Biochemist: The target is the beta-lactamase hydrolase-like protein phosphatase-like domain-containing protein from Alphaproteobacteria.

Target sequence: MTDFRRVTDDLSVSPQIRVEDVEEAARQGFRTIINNRPDGETPDQPPSREIEAAAQAAGLAYFHIPVTGGPTPQQVETTGKVLADAARPVLAFCRSGTRSIVTWSLCQAASGARPRDELVELGRQAGYDLSGVLGG

Starting binder: SKEIIKEFKKQLNKFLTVPYEGKEEPMKKLEKILEKYKLSDKDLEEIVEIAEGVKDEYLRDFFIRTYKKYKNGKISKKEIIEKWVNLLKLYANL

Here is the predicted structure of the unmutated complex.
């Protein structure tokens, strides 16, 4: 059973997905997968290359933008460019989804697309507390 | 609370860059500061100096920016401690 957590019409986030979850993402209408998890964080973690292969087979675009802690300004900028051009809706994941929604929210704040209090509320509705990154 | 301070130490220890020069180790300095129940302005300054050695650029920049706001009177001591605690809670769930 997948745990895709809707944030907006254009973005959902998830904890670590399995290779077989990629077909379910395609069935649900996702067009792009962003993997925010560095390879090798746990021994049982699917490698990025295996998820990429499944995404390609399912006709989904795939980007590996690993974020170890908080995203750097460069990672926020790179993610913003990917999101601007990506086929929507986008599914982004890491270990818990936290790095994915944090990075997305910082892209939104940097571009002025949404005010910070709206981003905190969208995070809350999806199950994430973004007040730590957006309060300051 | 004691749990949040433990998480603070854990997260900083993961990302801290420790220069080799025989200087006092940043984590030993941080442990002494965090044994205090109430943090002085000097303690906050020392925490930021330790954070400047952290490899995680976002974490480092966050401490520097919030400390600047505190020094400029834009946020209170209670507010800066809360911001740091909230950030560490988020880091616990990465």
């Amino acid at each position: 059973m997948t745990d895709f957590r809707r944030v907006t019409d254009d973005l959902s986030v998830s904890p670590q997905i399995r290779v077989e979850d990629v077909e379910e993402a395609a069935r649900q209408g996702f067009r792009t997968i962003i993997n925010n998890r560095p390879d090798g964080e746990t021994p049982d973690q699917p490698p990025s290359r295996e998820i990429e292969a499944a995404a390609q087979a399912a006709g989904l675009a795939y980007f590996h933008i690993p974020v170890t802690g908080g995203p750097t300004p460069q990672q926020v900028e790179t993610t913003g460019k990917v999101l601007a051009d990506a086929a929507r809706p986008v599914l982004a994941f890491c270990r818990s989804g936290t790095r994915s929604i944090v990075t997305w929210s910082l892209c939104q704040a940097a571009s002025g697309a949404r005010p910070r209090d709206e981003l905190v509320e969208l995070g809350r509705q999806a199950g994430y507390d973004l007040s730590g990154v957006l309060g300051g | 609370s004691k749990e949040i301070i433990k998480e603070f130490k854990k997260q900083l220890n993961k990302f801290l860059t420790v220069p080799y020069e025989g200087k006092e180790e940043p984590m030993k300095k941080l442990e002494k500061i965090l044994e205090k129940y109430k943090l002085s302005d000097k303690d906050l300054e020392e925490i930021v100096e330790i954070a400047e050695g952290v490899k995680d650029e976002y974490l480092r920049d966050f401490f520097i920016r919030t400390y600047k706001k505190y020094k400029n009177g834009k946020i209170s001591k209670k507010e800066i401690i809360e911001k740091w605690v909230n950030l560490l809670k988020l880091y616990a769930n990465l």

Structural biologist: All structures and binding effects here are computed, and would need experiments to confirm them.

Biochemist: A colleague expects the K83->F variant to bind more poorly than the starting binder. Do you agree?

Structural biologist: No, it is predicted to bind far more strongly. In the binder's fifth helix, K83 hydrogen-bonds to the backbone of target G135, whereas phenylalanine lies against that residue. Glycine leaves its backbone exposed, which may suit a flat ring. Binder Y20 and F62 also gain contacts, with target R95 and G136. This variant becomes the reference.

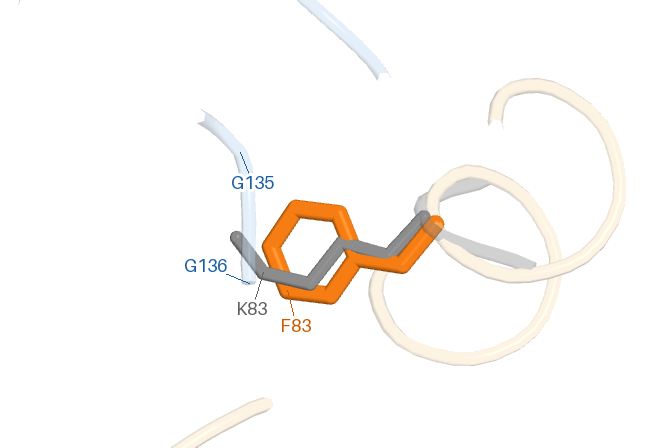
K83->F beside target G135 and G136, with the old side chain gray, the new one orange and target residues blue. These views use one predicted model apiece and draw its polar contacts as dashes; the text counts only contacts that most of the models share.

Biochemist: Is Y58->W likely to strengthen binding?

Structural biologist: No, the prediction is much weaker binding. Y58, in the binder's fourth helix, rests against target G70 and L106 and hydrogen-bonds to the V133 backbone. Tryptophan keeps G70 and reaches P71 but loses the other two, perhaps because its double ring fits poorly.

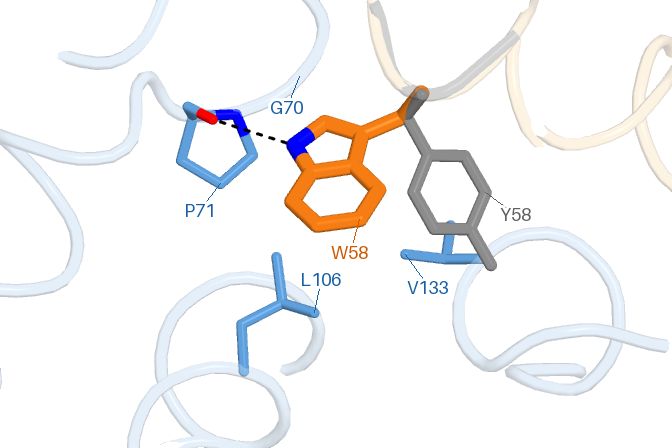
Y58->W near target G70, P71, L106 and V133, with the old binder overlaid on the new pose.

Biochemist: What would you expect N86->L/L90->E to do?

Structural biologist: Probably weaken binding greatly, as no reliable complex emerges. In the fifth helix, N86 only grazes target S131 and G132, but L90 nestles against T98, V102 and V133. Putting a charge on that largely nonpolar patch is the likelier problem, though neither mutation is tested alone.

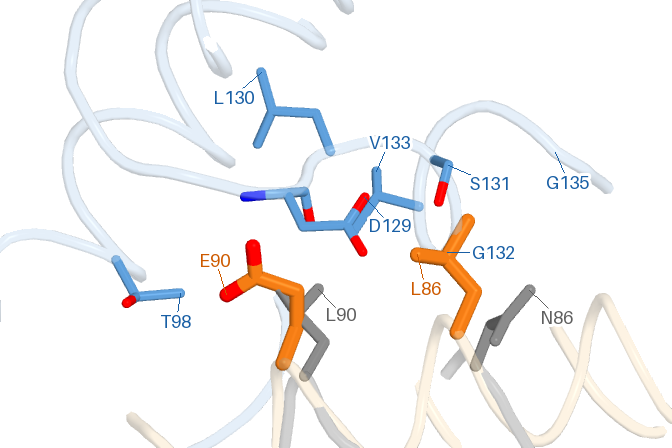
N86->L/L90->E overlaid on the earlier pose, near target T98, S131, G132 and V133.

Biochemist: Is Y58->H/L90->A/L94->V a stronger binder?

Structural biologist: No, it is predicted to be far weaker, with no dependable placement. All three side chains shrink, including the binder's terminal L94, which lies against target G69, T98 and R99. Together they probably give up too much nonpolar surface.

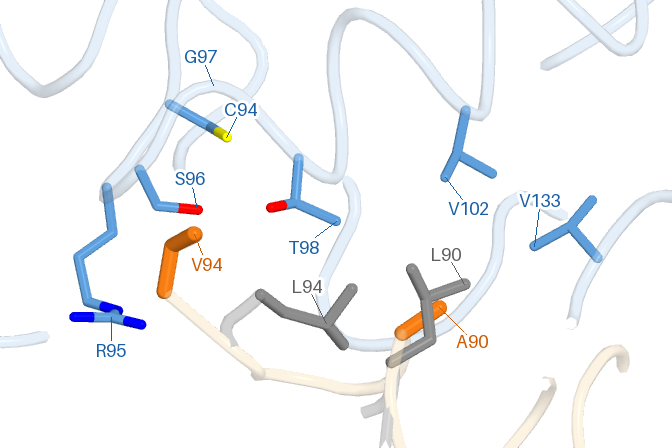
L90->A and L94->V overlaid on the earlier pose, near target R95, S96, T98 and V102.

Biochemist: True or false: with Y20->H/N93->Q/L94->M, the binder no longer binds as well as the reference.

Structural biologist: False; predicted binding improves. In the second helix, H20 keeps tyrosine's contact with target R95 and adds a hydrogen bond to it. The backbones of binder Q93 and M94 also bond to R95, while M94 retains leucine's packing but loses the bond to target S96. Better engagement of R95 may explain the gain, though no single mutation can be credited. All three carry forward.

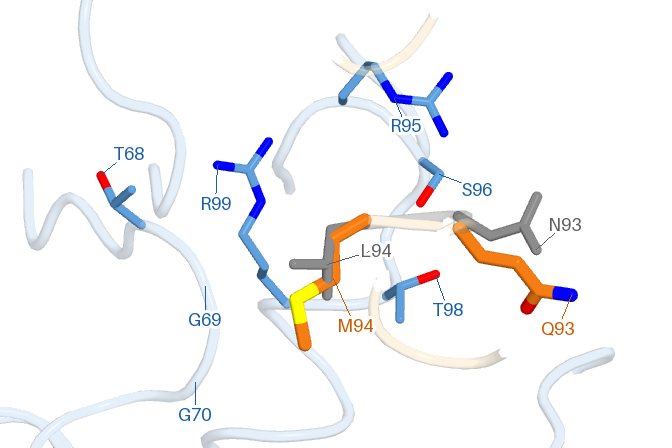
N93->Q and L94->M beside target G69, R95, S96, T98 and R99.

Biochemist: Choose one label for D56->N/E57->K: beneficial, detrimental or neutral.

Structural biologist: Strongly detrimental, by the predictions. D56, in a binder loop, hydrogen-bonds to the backbone of target G70; asparagine merely brushes that region. K57 touches target P73 just as glutamate does. Binder Y58 also slips off G70, so the lost bond may help position its neighbours.

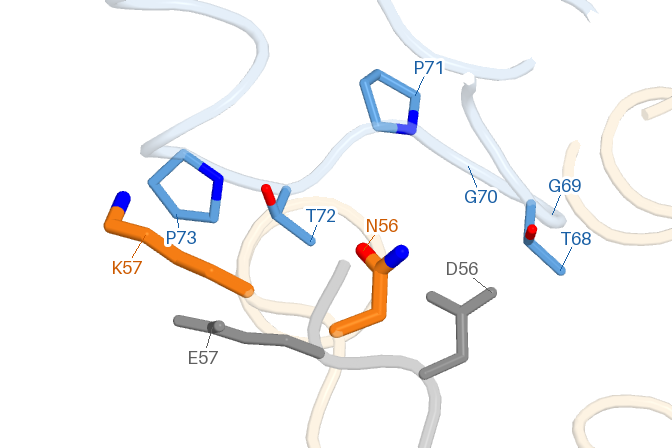
D56->N/E57->K beside target G69, G70, P71 and P73.

Biochemist: My colleague thinks E57->D/N86->Q/L90->K binds more poorly than the reference. Is that so?

Structural biologist: Yes, far more poorly in the prediction, which yields no convincing complex. Aspartate shortens the side chain touching target P73, and glutamine lengthens the one near S131. I mainly suspect K90, which again brings charge to the patch around target V102, but it is not isolated.

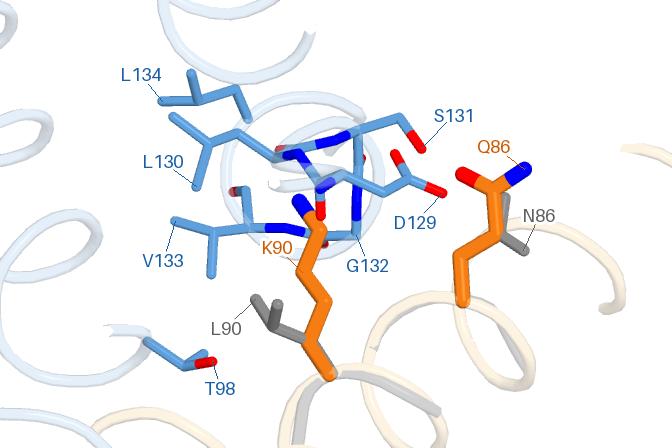
N86->Q and L90->K overlaid on the earlier pose, near target T98, S131, G132 and V133.

Biochemist: Is F62->H/L87->V likely to strengthen binding?

Structural biologist: Yes, likely. In the fourth helix, H62 keeps phenylalanine's contact with target G136 and adds a hydrogen bond to the L134 backbone, something a plain phenyl ring cannot offer. The smaller V87 gives up target V133 and only skims G132. Binder T66, K69 and F83 make new contacts with target L134 or G135, so the pair may seat the target's tail better. This is the new reference.

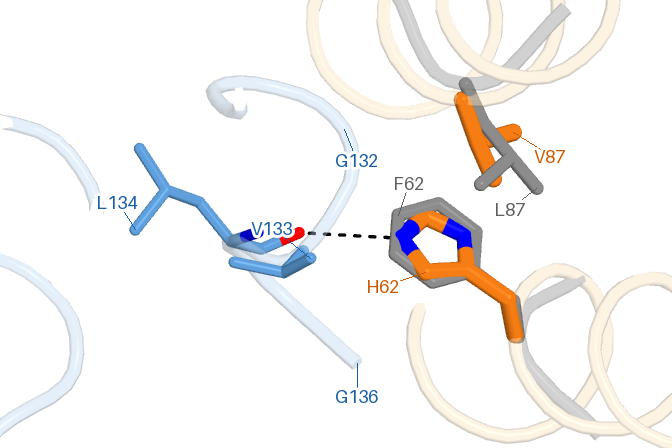
F62->H/L87->V beside target G132, V133, L134 and G136.

Biochemist: What do you expect from M94->Y, if anything?

Structural biologist: Much weaker predicted binding. Tyrosine touches the same target residues as methionine, G69, T98 and R99, and keeps the backbone bond to R95, so local contacts do not explain it. Farther away, binder H62 and T66 lose the target's tail; perhaps the rigid ring shifts the whole binder.

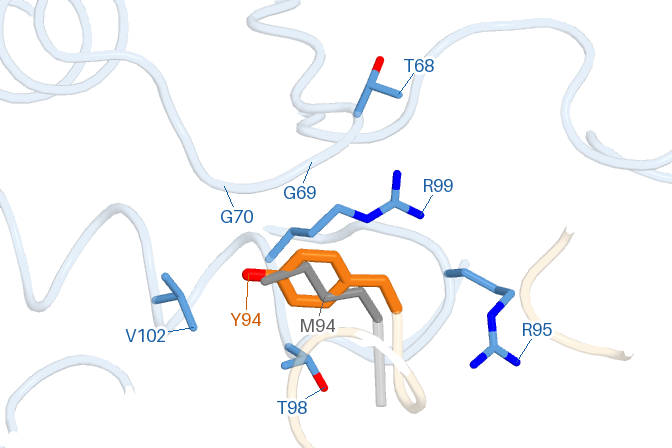
M94->Y beside target G69, R95, T98 and R99.

Biochemist: Is the D56->S variant a stronger binder?

Structural biologist: No, it is computed to be far weaker. Serine loses the hydrogen bond to target G70 and makes no lasting contact, while binder Y58 leaves target L106 and H62 leaves the tail. This lone mutation shows that aspartate matters here, presumably because its carboxylate reaches a backbone NH.

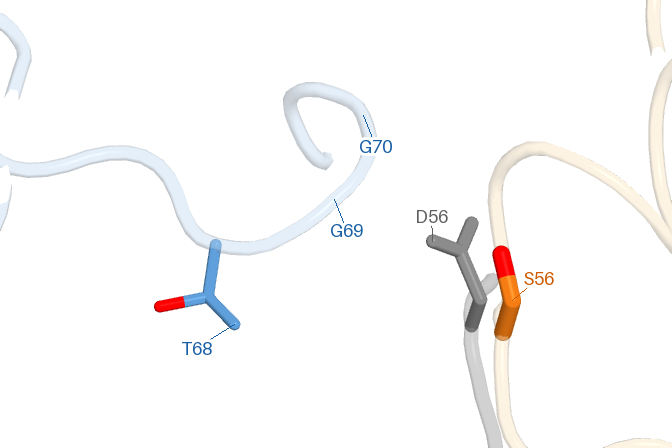
D56->S beside target T68, G69 and G70.

Biochemist: True or false: D56->L/R65->V binds less well than the reference.

Structural biologist: True, much less well in the model. Leucine resembles aspartate in shape but its side chain cannot hydrogen-bond, and it only grazes target T68 through G70. V65 drops arginine's marginal contact with target G136. Given the serine result, position 56 is the likelier cause.

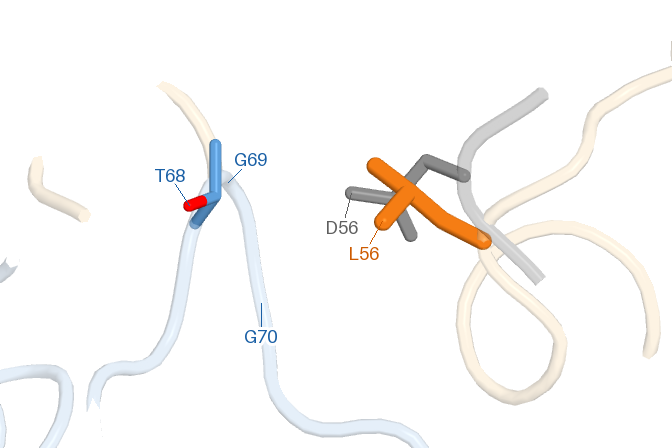
D56->L beside target T68, G69 and G70.

Biochemist: Which label fits Y58->A/K69->I/F83->L: beneficial, detrimental or neutral?

Structural biologist: Detrimental, with a large predicted loss. A58 no longer reaches target L106, I69 trades lysine's hydrogen bond to the G135 backbone for contact with G136, and L83 keeps G135 but loses L134. Removing both aromatic rings probably thins the packing, though the blame cannot be divided.

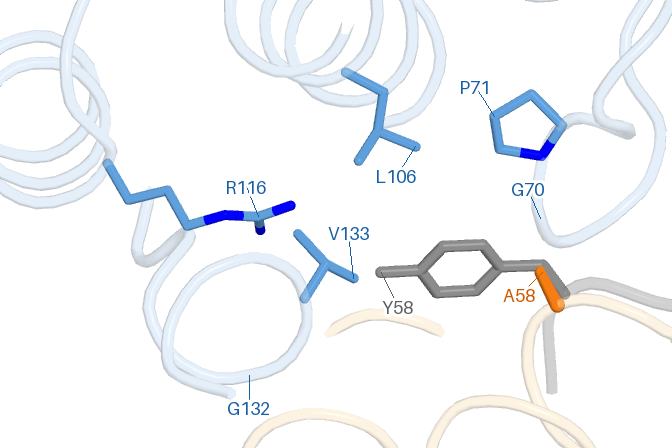
Y58->A beside target G70, P71, L106 and V133.

Biochemist: Does E57->R/F83->L/N86->Q bind more poorly, as my colleague thinks?

Structural biologist: Yes, it is predicted to be weaker. R57 still touches target P73, but L83 slides from L134 toward G136, and Q86 loosens the contact asparagine now makes with S131. Binder H62 and T66 also disengage, suggesting that the tail fits less well.

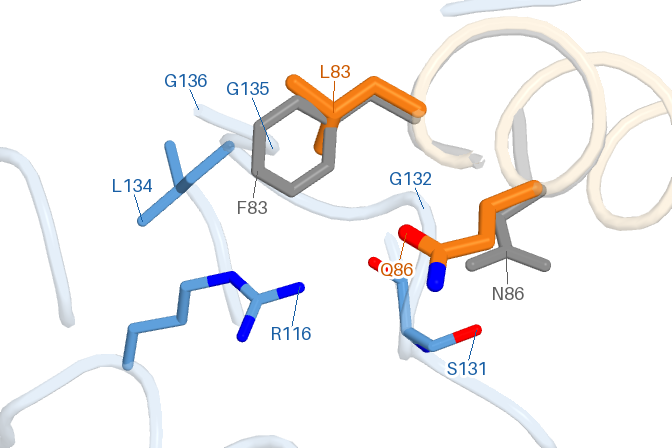
F83->L and N86->Q beside target S131, G132, L134, G135 and G136.

Biochemist: Is F83->M/L90->F/M94->K likely to strengthen binding?

Structural biologist: No, it probably weakens it sharply; the model cannot settle on a binding mode. The ring against target L134 disappears, a bulkier residue must fit by V102 and L130, and lysine brings positive charge near R99. Any of these could contribute.

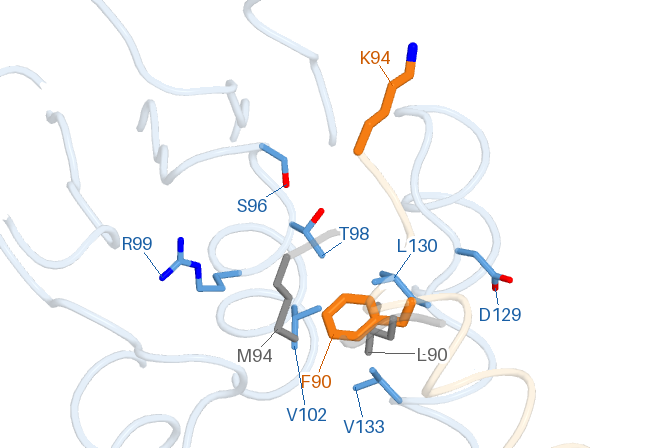
L90->F and M94->K overlaid on the earlier pose, near target T98, R99, V102 and L130.

Biochemist: What would you expect H20->E to do to binding?

Structural biologist: Probably weaken it a great deal. Glutamate replaces histidine's hydrogen bond to target R95 with a salt bridge, which looks attractive. However, the backbones of binder Q93 and M94 both lose their bonds to R95. The carboxylate may draw that arginine away from the binder's C-terminus.

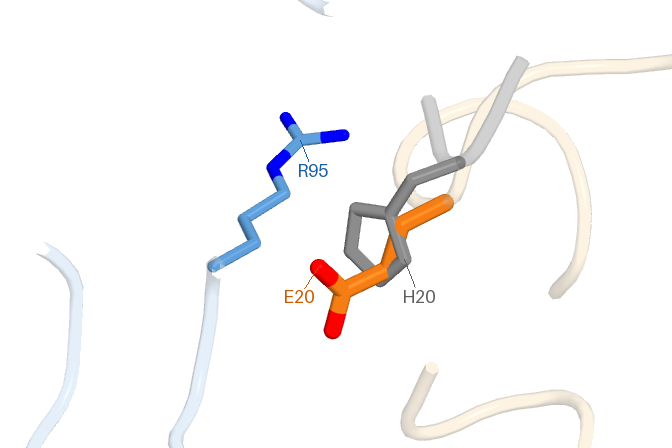
H20->E beside target R95.

Biochemist: Is H20->E/Y58->L/V87->N a stronger binder?

Structural biologist: No, it is modelled as far weaker. E20 now pairs with target R99 but sits near the like-charged E41. L58 keeps target L106 and exchanges G70 for V133, while N87 gains a hydrogen bond to the G132 backbone. Binder H62 loses the tail, and the new contacts do not appear to compensate.

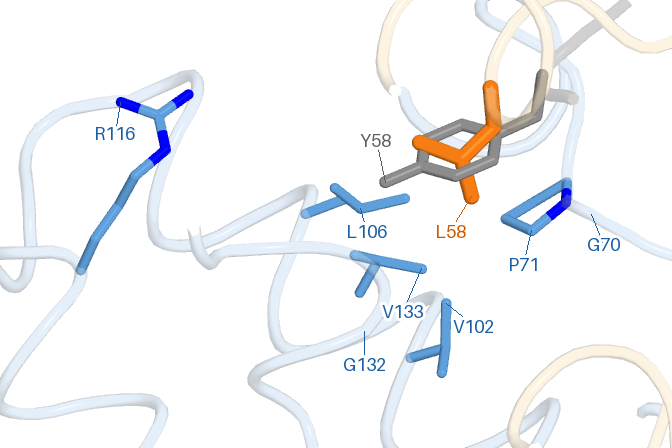
Y58->L beside target G70, V102, L106 and V133.

Biochemist: True or false: with Y58->F/Y91->F, the binder no longer binds as well as the reference.

Structural biologist: False; predicted binding is about the same. F58 keeps target G70 and L106 and adds P71. F91 stays against G69 but loses G70, including tyrosine's hydrogen bond to its backbone. Both hydroxyls seem dispensable, unless gains offset losses. The reference keeps its tyrosines.

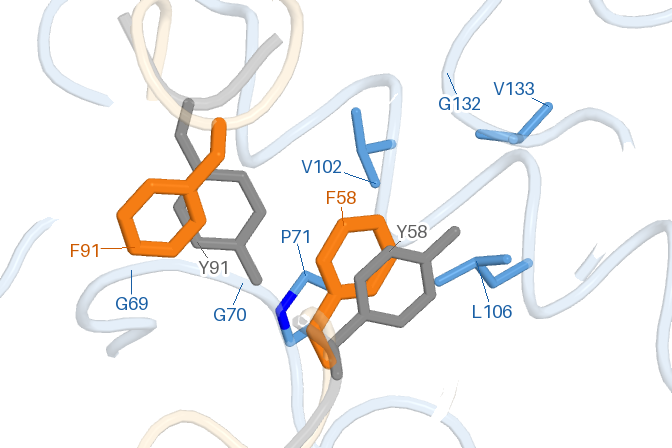
Y58->F/Y91->F beside target G69, G70, P71 and L106.

Biochemist: Is D56->E/V87->L beneficial, detrimental or neutral?

Structural biologist: Very detrimental, as computed. E56 preserves the bond to target G70, and L87 skims G132 as valine does. Yet binder E57 loses target P73, and H62 loses the tail. The longer acid or the bulkier leucine may displace the fourth helix; keeping the bond is apparently not enough.

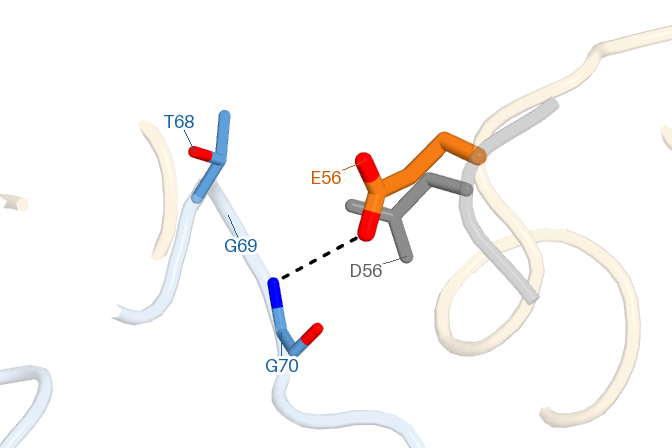
D56->E beside target T68, G69 and G70.

Biochemist: My colleague expects Y58->R/H62->M to bind more poorly than the reference. What is your view?

Structural biologist: The prediction agrees: far weaker, with no trustworthy pose. Arginine replaces the ring against nonpolar target L106 with a charged chain, and methionine cannot reproduce histidine's bond to the L134 backbone. Both plausibly hurt.

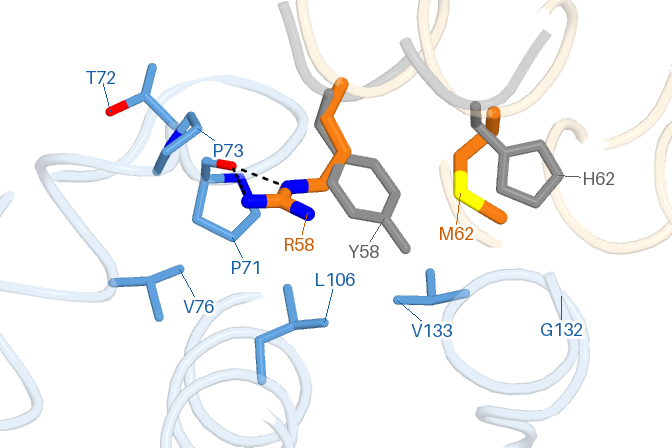
Y58->R/H62->M overlaid on the earlier pose, near target P71, P73, L106 and V133.

Biochemist: Which design is best overall, and what does this target want?

Structural biologist: The best carries Y20->H/F62->H/K83->F/L87->V/N93->Q/L94->M. It is predicted to bind far better than the start, with a confidently modelled interface.

Final binder: SKEIIKEFKKQLNKFLTVPHEGKEEPMKKLEKILEKYKLSDKDLEEIVEIAEGVKDEYLRDHFIRTYKKYKNGKISKKEIIEFWVNVLKLYAQM

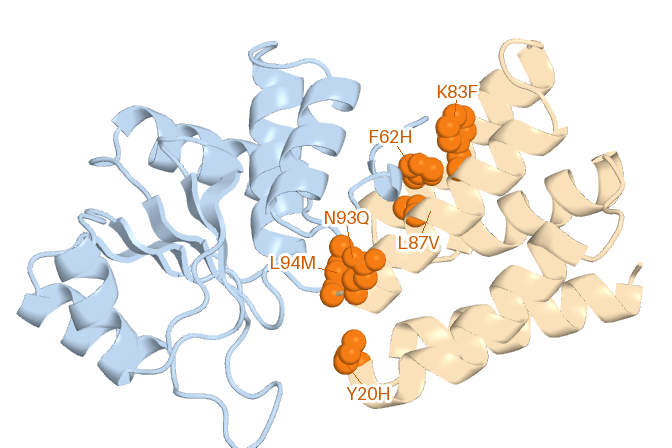
The final complex, with the target pale blue, the binder pale orange and side chains that differ from the start as orange spheres.

Structural biologist: The predictions favor a binder that engages the target's exposed backbone and the nonpolar surface beside it. Around target G69 and G70, they favor aspartate at binder position 56 and tyrosine or phenylalanine at 58 and 91. At the target's tail, L134 through G136, they favor phenylalanine at binder 83 and histidine at 62, the latter supported only together with valine at 87. Around target R95 through V102, they favor histidine at binder 20, leucine at 90, and methionine at 94 beside glutamine at 93.

They disfavor glutamate at 20, serine at 56, tryptophan at 58 and tyrosine at 94. With less certainty, since these come in combinations, they disfavor other replacements of D56, charge or a size change at 90, and small or charged residues at 58. Across these models, a new salt bridge or hydrogen bond is no gain if the neighbouring contacts come apart.